Mutating a minibinder against a CRM domain

The target was a CRM domain-containing protein, a member of a family known for binding RNA. The binder's site covered a helical surface and its adjoining loops, where hydrophobic side chains lay among charged, mostly acidic ones.

Target sequence: MTLNKKQVQHLKSLAHPLKPVVMIGNNGLTEGVLAEIEQTLAHHELIKVKIAGEDREIKNLIADAIVRETGAYNVQIIGKTLVLYRQSEERRIILPK

Starting binder sequence: QEEEKRREKQRIIHQIKKEVFPLWDAWYEAAAAGRTEEAARLREAGRRSFLYFQRKLQDLLAQ

Backbone model:
């Protein structure tokens, strides 16, 4: 999935007031966490995932794994928060052209 | 030593990028080609491999 700059900026605006809905602890990704992310993306399309830990490289690795496993678009990473977008069958979020 | 731990961490991260991520990339290629059963196997292999290497990282950092 590829998005243009206008679409990404729109998603950032929509994401700004959202609170994280999935928390990844120091145990990292688990089958349960991946299932939760999948379900949440299917229902909300745009979500925030908080990734615990101080190791920047491991947090980036976990983010990369999530993107690959779910097919979601990495909108941005701010601190410990990863913003993910994936269009669902419901097409709840309308992206600008 | 701290430096040895850092080097081992980097080695494991490199293994993930070299062994796990290509499995997921191949999954996308198989899916795009309509090879559904192969795509499912590759996705699962990537997931299992990532969780394996992630556990190694967790064990290393717990030392």
């Amino acid at each position: 999935m590829t998005l243009n700059k206008k679409q990404v900026q729109h998603l950032k605006s929509l994401a700004h007031p959202l609170k994280p809905v999935v928390m990844i602890g120091n145990n990292g990704l688990t089958e349960g966490v991946l299932a939760e992310i999948e379900q949440t993306l299917a229902h909300h399309e745009l979500i925030k995932v908080k990734i615990a830990g101080e190791d920047r490289e491991i947090k980036n690795l976990i983010a990369d794994a999530i993107v690959r496993e779910t097919g979601a678009y990495n909108v941005q990473i701010i601190g410990k928060t990863l913003v993910l977008y994936r269009q669902s069958e419901e097409r709840r979020i309308i992206l600008p052209k | 030593q701290e430096e040895e731990k850092r080097r081992e961490k980097q080695r494991i991260i490199h293994q993930i990028k070299k062994e796990v991520f290509p499995l997921w990339d191949a999954w996308y290629e198989a899916a795009a080609a309509g090879r559904t059963e192969e795509a499912a196997r590759l996705r699962e292999a990537g997931r299992r491999s990532f969780l394996y290497f992630q556990r190694k990282l967790q064990d290393l950092l717990a030392q």

The 63-residue binder met this site with two helices. The first lay along the target from D55 to E69, while the second reached target E69, the hydrophobic residues L29, L34, I62 and A65, and the stretch from N27 to E31. Each mutant was made from the best design so far, called the reference, and compared with it. Nothing was measured in the lab: all structures and outcomes were computed.

1. L61M left computed binding about where it was. Binder L61, near the end of the second helix, only grazed target I58, whereas the longer methionine settled against it. The closer fit brought no clear advantage, and the starting design remained the reference.

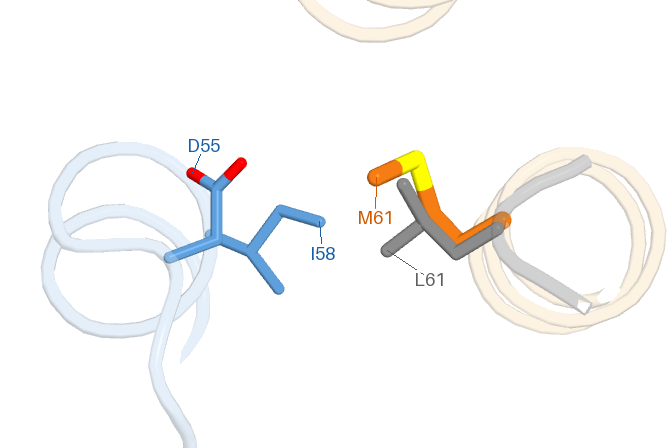
L61M is shown near target D55 and I58, with the old side chain in gray, the new one in orange and target residues in blue. In every panel, a dashed line is a polar contact in that particular model; the text follows the consensus of the predictions, so the two can differ.

2. R47H made little difference to computed binding. From the second helix, binder R47 had formed salt bridges with target E31 and E69 and touched target L34. Histidine hydrogen-bonded to both glutamates instead, which may have compensated for the missing salt bridges. It no longer reached target L34, and binder I13 and F21 also lost some packing. Arginine was retained.

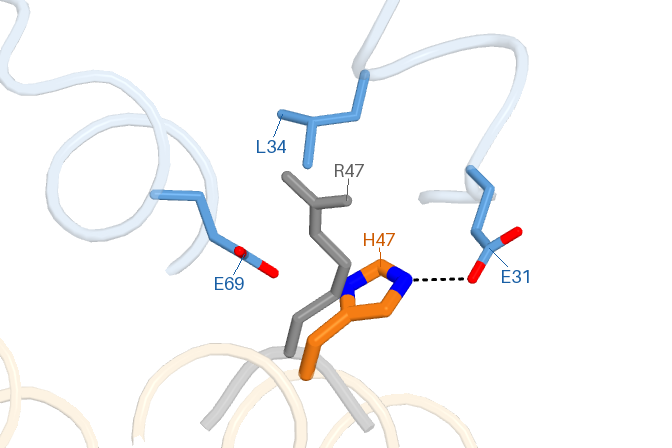
R47H is shown with target E31, L34 and E69.

3. With L61I, computed binding held steady. Like methionine, the branched isoleucine rested more fully on target I58 than leucine had, and elsewhere binder W24 gained a hydrogen bond to target E69. These added contacts did not translate into a better design, so the reference was unchanged.

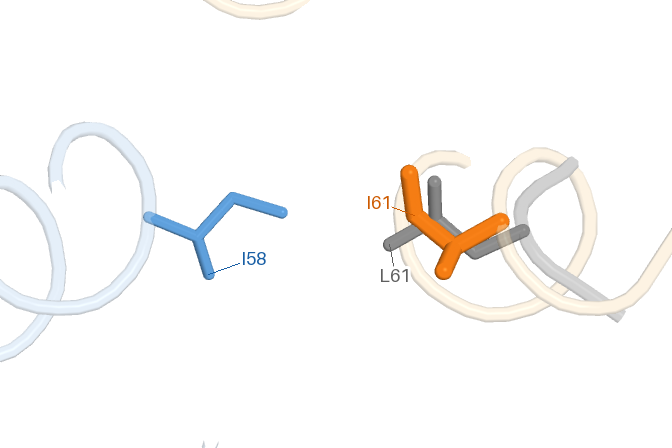
L61I is shown beside target I58.

4. F21L+W24D+R43Y sent computed binding far down. In the reference, first-helix F21 lay against target L61, D64 and R68, and its neighbor W24 covered target A65, R68 and E69. Binder R43, on the second helix, held target E69 through a salt bridge and a hydrogen bond to its backbone. The mutant could not be placed reliably, so its contacts were unknown. Replacing a large ring with an acid near target E69 while removing a positive partner was plausibly costly, but no single mutation could be blamed. The set was dropped.

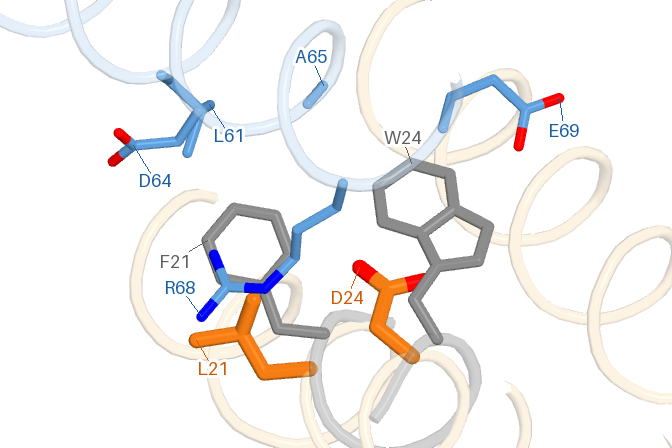
W24D and F21L are laid onto the earlier design's pose, with target L61, D64, A65, R68 and E69.

5. V20A raised computed binding. Neither valine nor alanine at this first-helix position made lasting contact with the target, so the effect was probably indirect. Alanine is smaller and more comfortable in a helix, and it may have helped the binder settle. Binder R43 now packed against target E69, and binder W24 hydrogen-bonded to the same glutamate, although that bond had also appeared with L61I without benefit. This mutant became the reference.

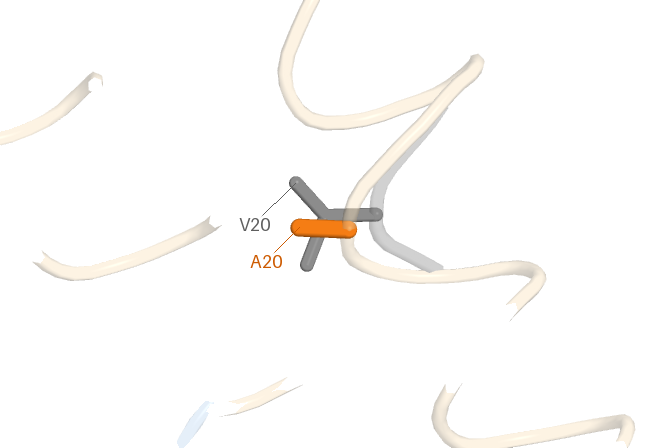
V20A is shown with no target residue close enough to be drawn.

6. Computed binding went down with D25E. Both acids formed a salt bridge from the first helix to target R68, but glutamate is one methylene longer. Binder F21 lost its packing against target A65 and binder R43 its packing against target E69, while binder L61 gained contact with target I58. Accommodating the longer side chain may have shifted its neighbors, which would make length matter as well as charge. Aspartate stayed.

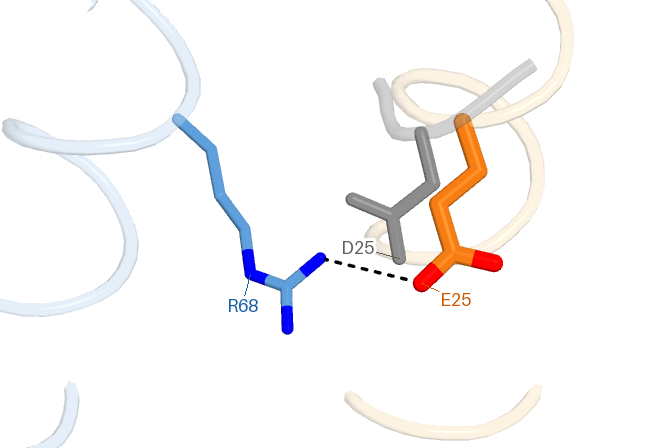
D25E is shown with target R68.

7. Q1G+F53L+Q58L moved computed binding up. Binder position 1, at the chain's tip, and position 53, in the second helix, had no persistent target contact before or after. At binder position 58, leucine gave up glutamine's hydrogen bond to the backbone of target N27 but still leaned on that residue. Nearby, binder L61 came to rest against target I58. Better packing at this end was one possible cause, though the three mutations were never separated. All were carried into the new reference.

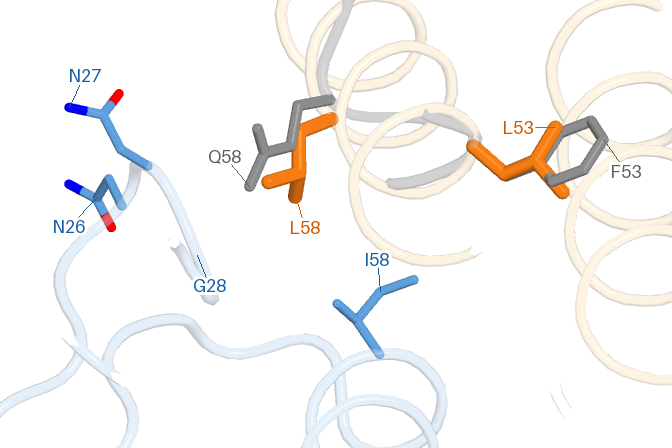
Q58L and F53L are shown with target N26, N27, G28 and I58.

8. W24F lowered computed binding. The binder's tryptophan had spanned target A65, R68 and E69 and hydrogen-bonded to the last of these. Phenylalanine, with a smaller ring and no side-chain donor, reached only target R68, and binder F50 also lost touch with target L61. An aromatic ring alone was apparently not enough here, and tryptophan was kept.

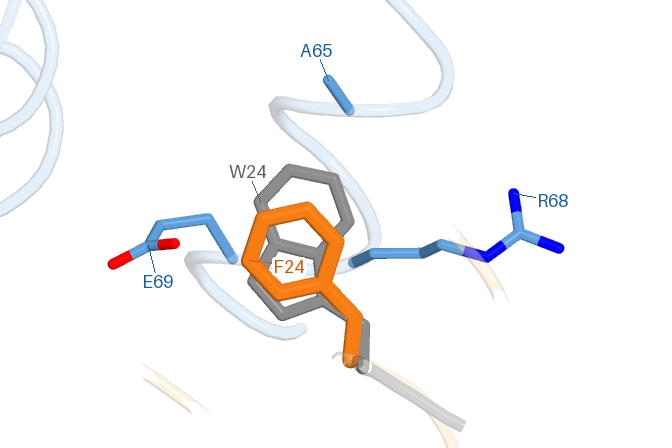
W24F is shown with target A65, R68 and E69.

9. Y28R+F50H+Q54K caused a large fall in computed binding. Binder Y28 had rested on target R68 and hydrogen-bonded to its backbone. On the second helix, F50 had sat among target L29, L61, I62 and A65, while binder Q54 lay along target G28 and L29 and bonded to the latter's backbone. No dependable arrangement emerged for the mutant. A polar histidine probably suited the hydrophobic patch poorly, but either new positive charge could also have contributed. None of the mutations was kept.

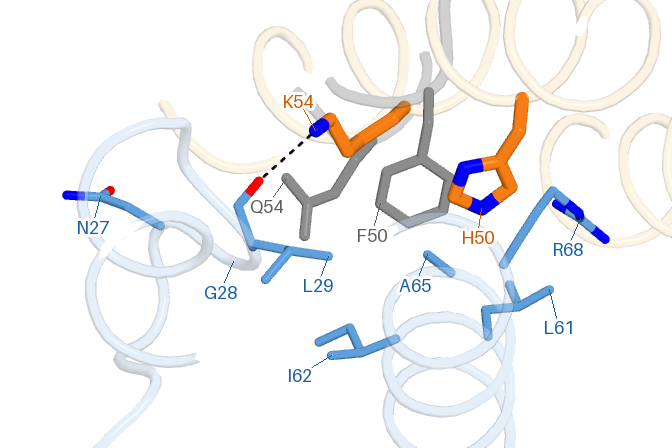
F50H and Q54K are shown with target N27, G28, L29, L61, I62, A65 and R68.

10. R47H, made this time in the updated reference, brought computed binding down. Histidine again exchanged salt bridges with target E31 and E69 for hydrogen bonds and lost target L34. Now, however, binder W24 also lost its hydrogen bond to target E69, and binder R43 lost both its packing on that residue and its bond to the backbone. The same mutation had been neutral in mutant 2, so its cost seemed to depend on the fuller network that had since formed around target E69. Arginine remained.

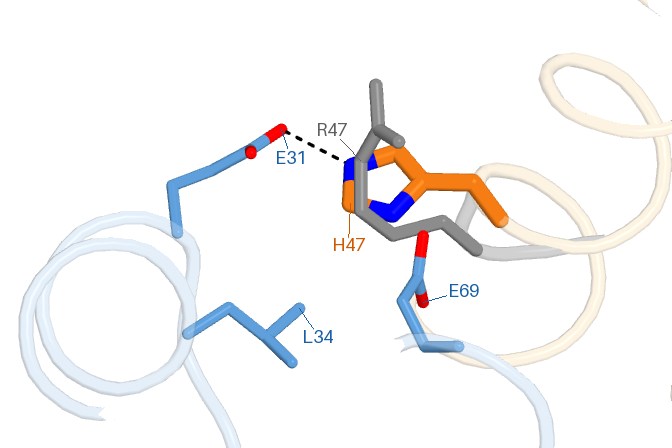
R47H is shown beside target E31, L34 and E69.

11. R55Q had no clear effect on computed binding. Binder R55, on the second helix, had donated a hydrogen bond to the backbone of target N27, whereas glutamine found no stable partner on the target. That bond therefore appeared dispensable, but with nothing gained the reference stood.

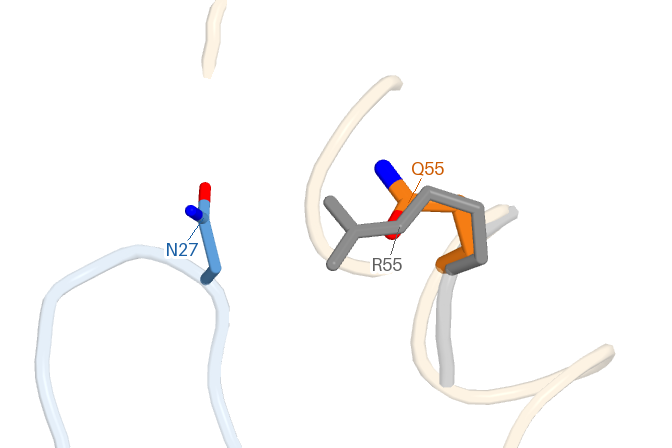
R55Q is shown with target N27.

12. After F21Y+R47K+Q54A, computed binding was about the same. Binder Y21 hydrogen-bonded to target D64 and stayed against R68, but gave up phenylalanine's packing on target L61, D64 and A65. Binder K47 kept the salt bridge to target E31 and merely packed against E69, while binder A54 let go of target G28 and L29. Elsewhere, some packing was gained, including binder K9 on target E57, and some lost, including binder F50 on target I62. The effects may have cancelled, or each may have been small. The set was not adopted.

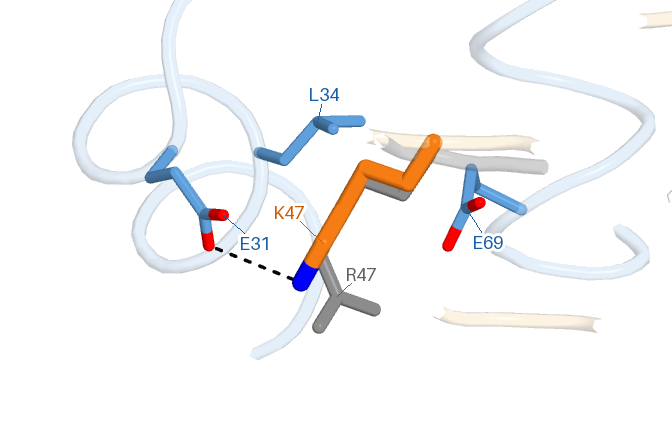
R47K is shown with target E31, L34 and E69.

13. L58V left computed binding essentially level. The shorter valine lay against target N27 as leucine had, suggesting that this contact did not need leucine's full reach. The reference kept leucine.

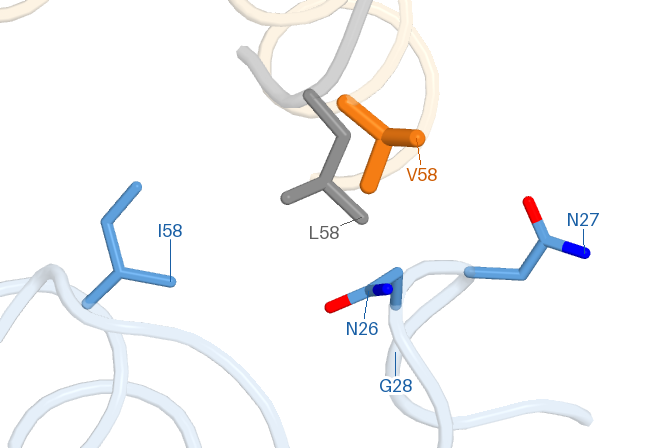
L58V is shown with target N26, N27, G28 and I58.

14. Computed binding went up with W27F. The first-helix tryptophan had pressed against target E69, whereas phenylalanine only brushed target R68. Meanwhile, binder R47 added packing against target E69 to its existing salt bridge. The smaller ring may have left the arginine and glutamate more room to fit together, which would explain why a substitution that hurt at binder position 24 helped here. This mutant became the reference.

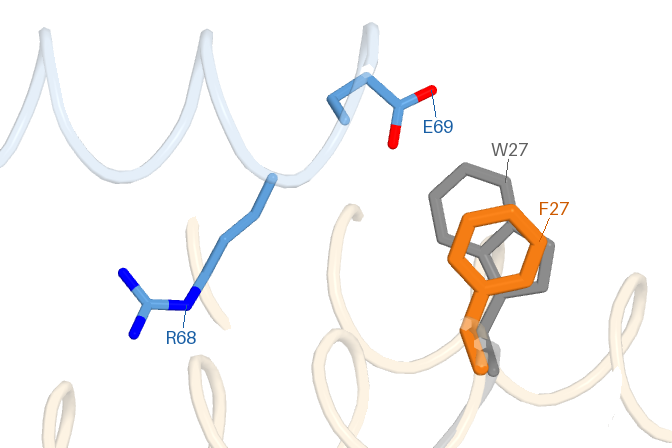
W27F is shown with target R68 and E69.

15. L61V did not appreciably shift computed binding. Valine preserved leucine's contact with target I58, and binder L58 now touched that residue too. Together with the methionine and isoleucine mutants, this suggested that binder position 61 accepted hydrophobic side chains of several shapes. Leucine stayed.

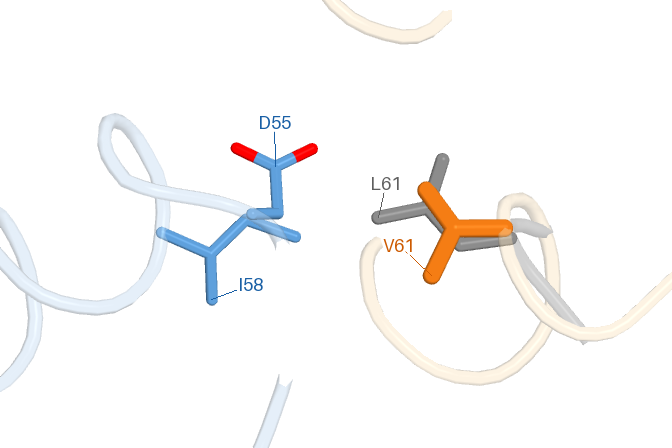
L61V is shown near target D55 and I58.

16. W24K+Y28I+L58A drove computed binding sharply down. Binder K24 formed a salt bridge with target E69 and touched R68, but lacked tryptophan's coverage of target A65 and E69. Binder I28 still met target R68 but, having no hydroxyl, lost tyrosine's hydrogen bonds to the backbone of target R68 and G71. Binder A58 left target N27 and only skimmed N26. Binder R43, F50 and L51 also lost some packing, although binder K17 gained contact with target L61. The new salt bridge evidently could not offset the combined losses, whose individual shares were unknown, and the mutant was discarded.

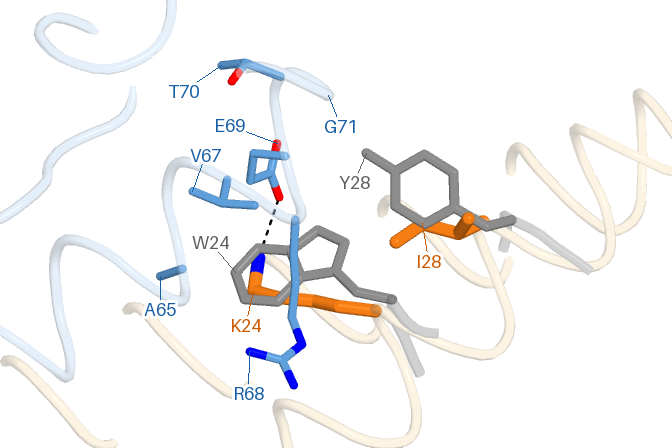
W24K and Y28I are shown with target A65, V67, R68, E69, T70 and G71.

The best design overall was mutant 14, which carried Q1G+V20A+W27F+F53L+Q58L. Its computed binding was far above that of the start, and its interface was predicted with confidence.

Final binder sequence: GEEEKRREKQRIIHQIKKEAFPLWDAFYEAAAAGRTEEAARLREAGRRSFLYLQRKLLDLLAQ

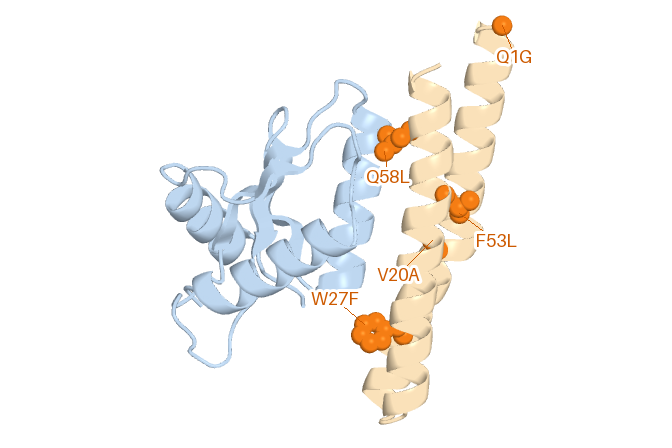
The whole final complex is shown with the target in pale blue, the binder in pale orange and the side chains that differ from the start as orange spheres.

The predictions favored a binder that surrounded target R68 and E69 with both broad packing and polar bonds. On the binder, that meant tryptophan at 24 and the short acid aspartate at 25, each supported by a single mutation, along with Y28 bonding to the target backbone and R43 and R47 facing the glutamates. Binder F21, F50 and L51 covered the hydrophobic surface around target L29, L61, I62 and A65. The evidence for binder positions 21, 28, 43 and 50 came only from contacts and combined mutations. Binder L51 was never varied, nor were K9, Q10, I13 and I16, which met target D55, E57 and L61.

Around this core, the predictions preferred smaller residues at binder positions 20 and 27, namely alanine and phenylalanine, and favored G1, L53 and L58 as a group. They tolerated glutamine at 55, valine at 58 and several hydrophobic side chains at 61. They argued against shrinking binder W24, lengthening D25, placing histidine at 47 once the network around target E69 had formed, and replacing the central aromatic residues with charged or polar ones as part of a larger change.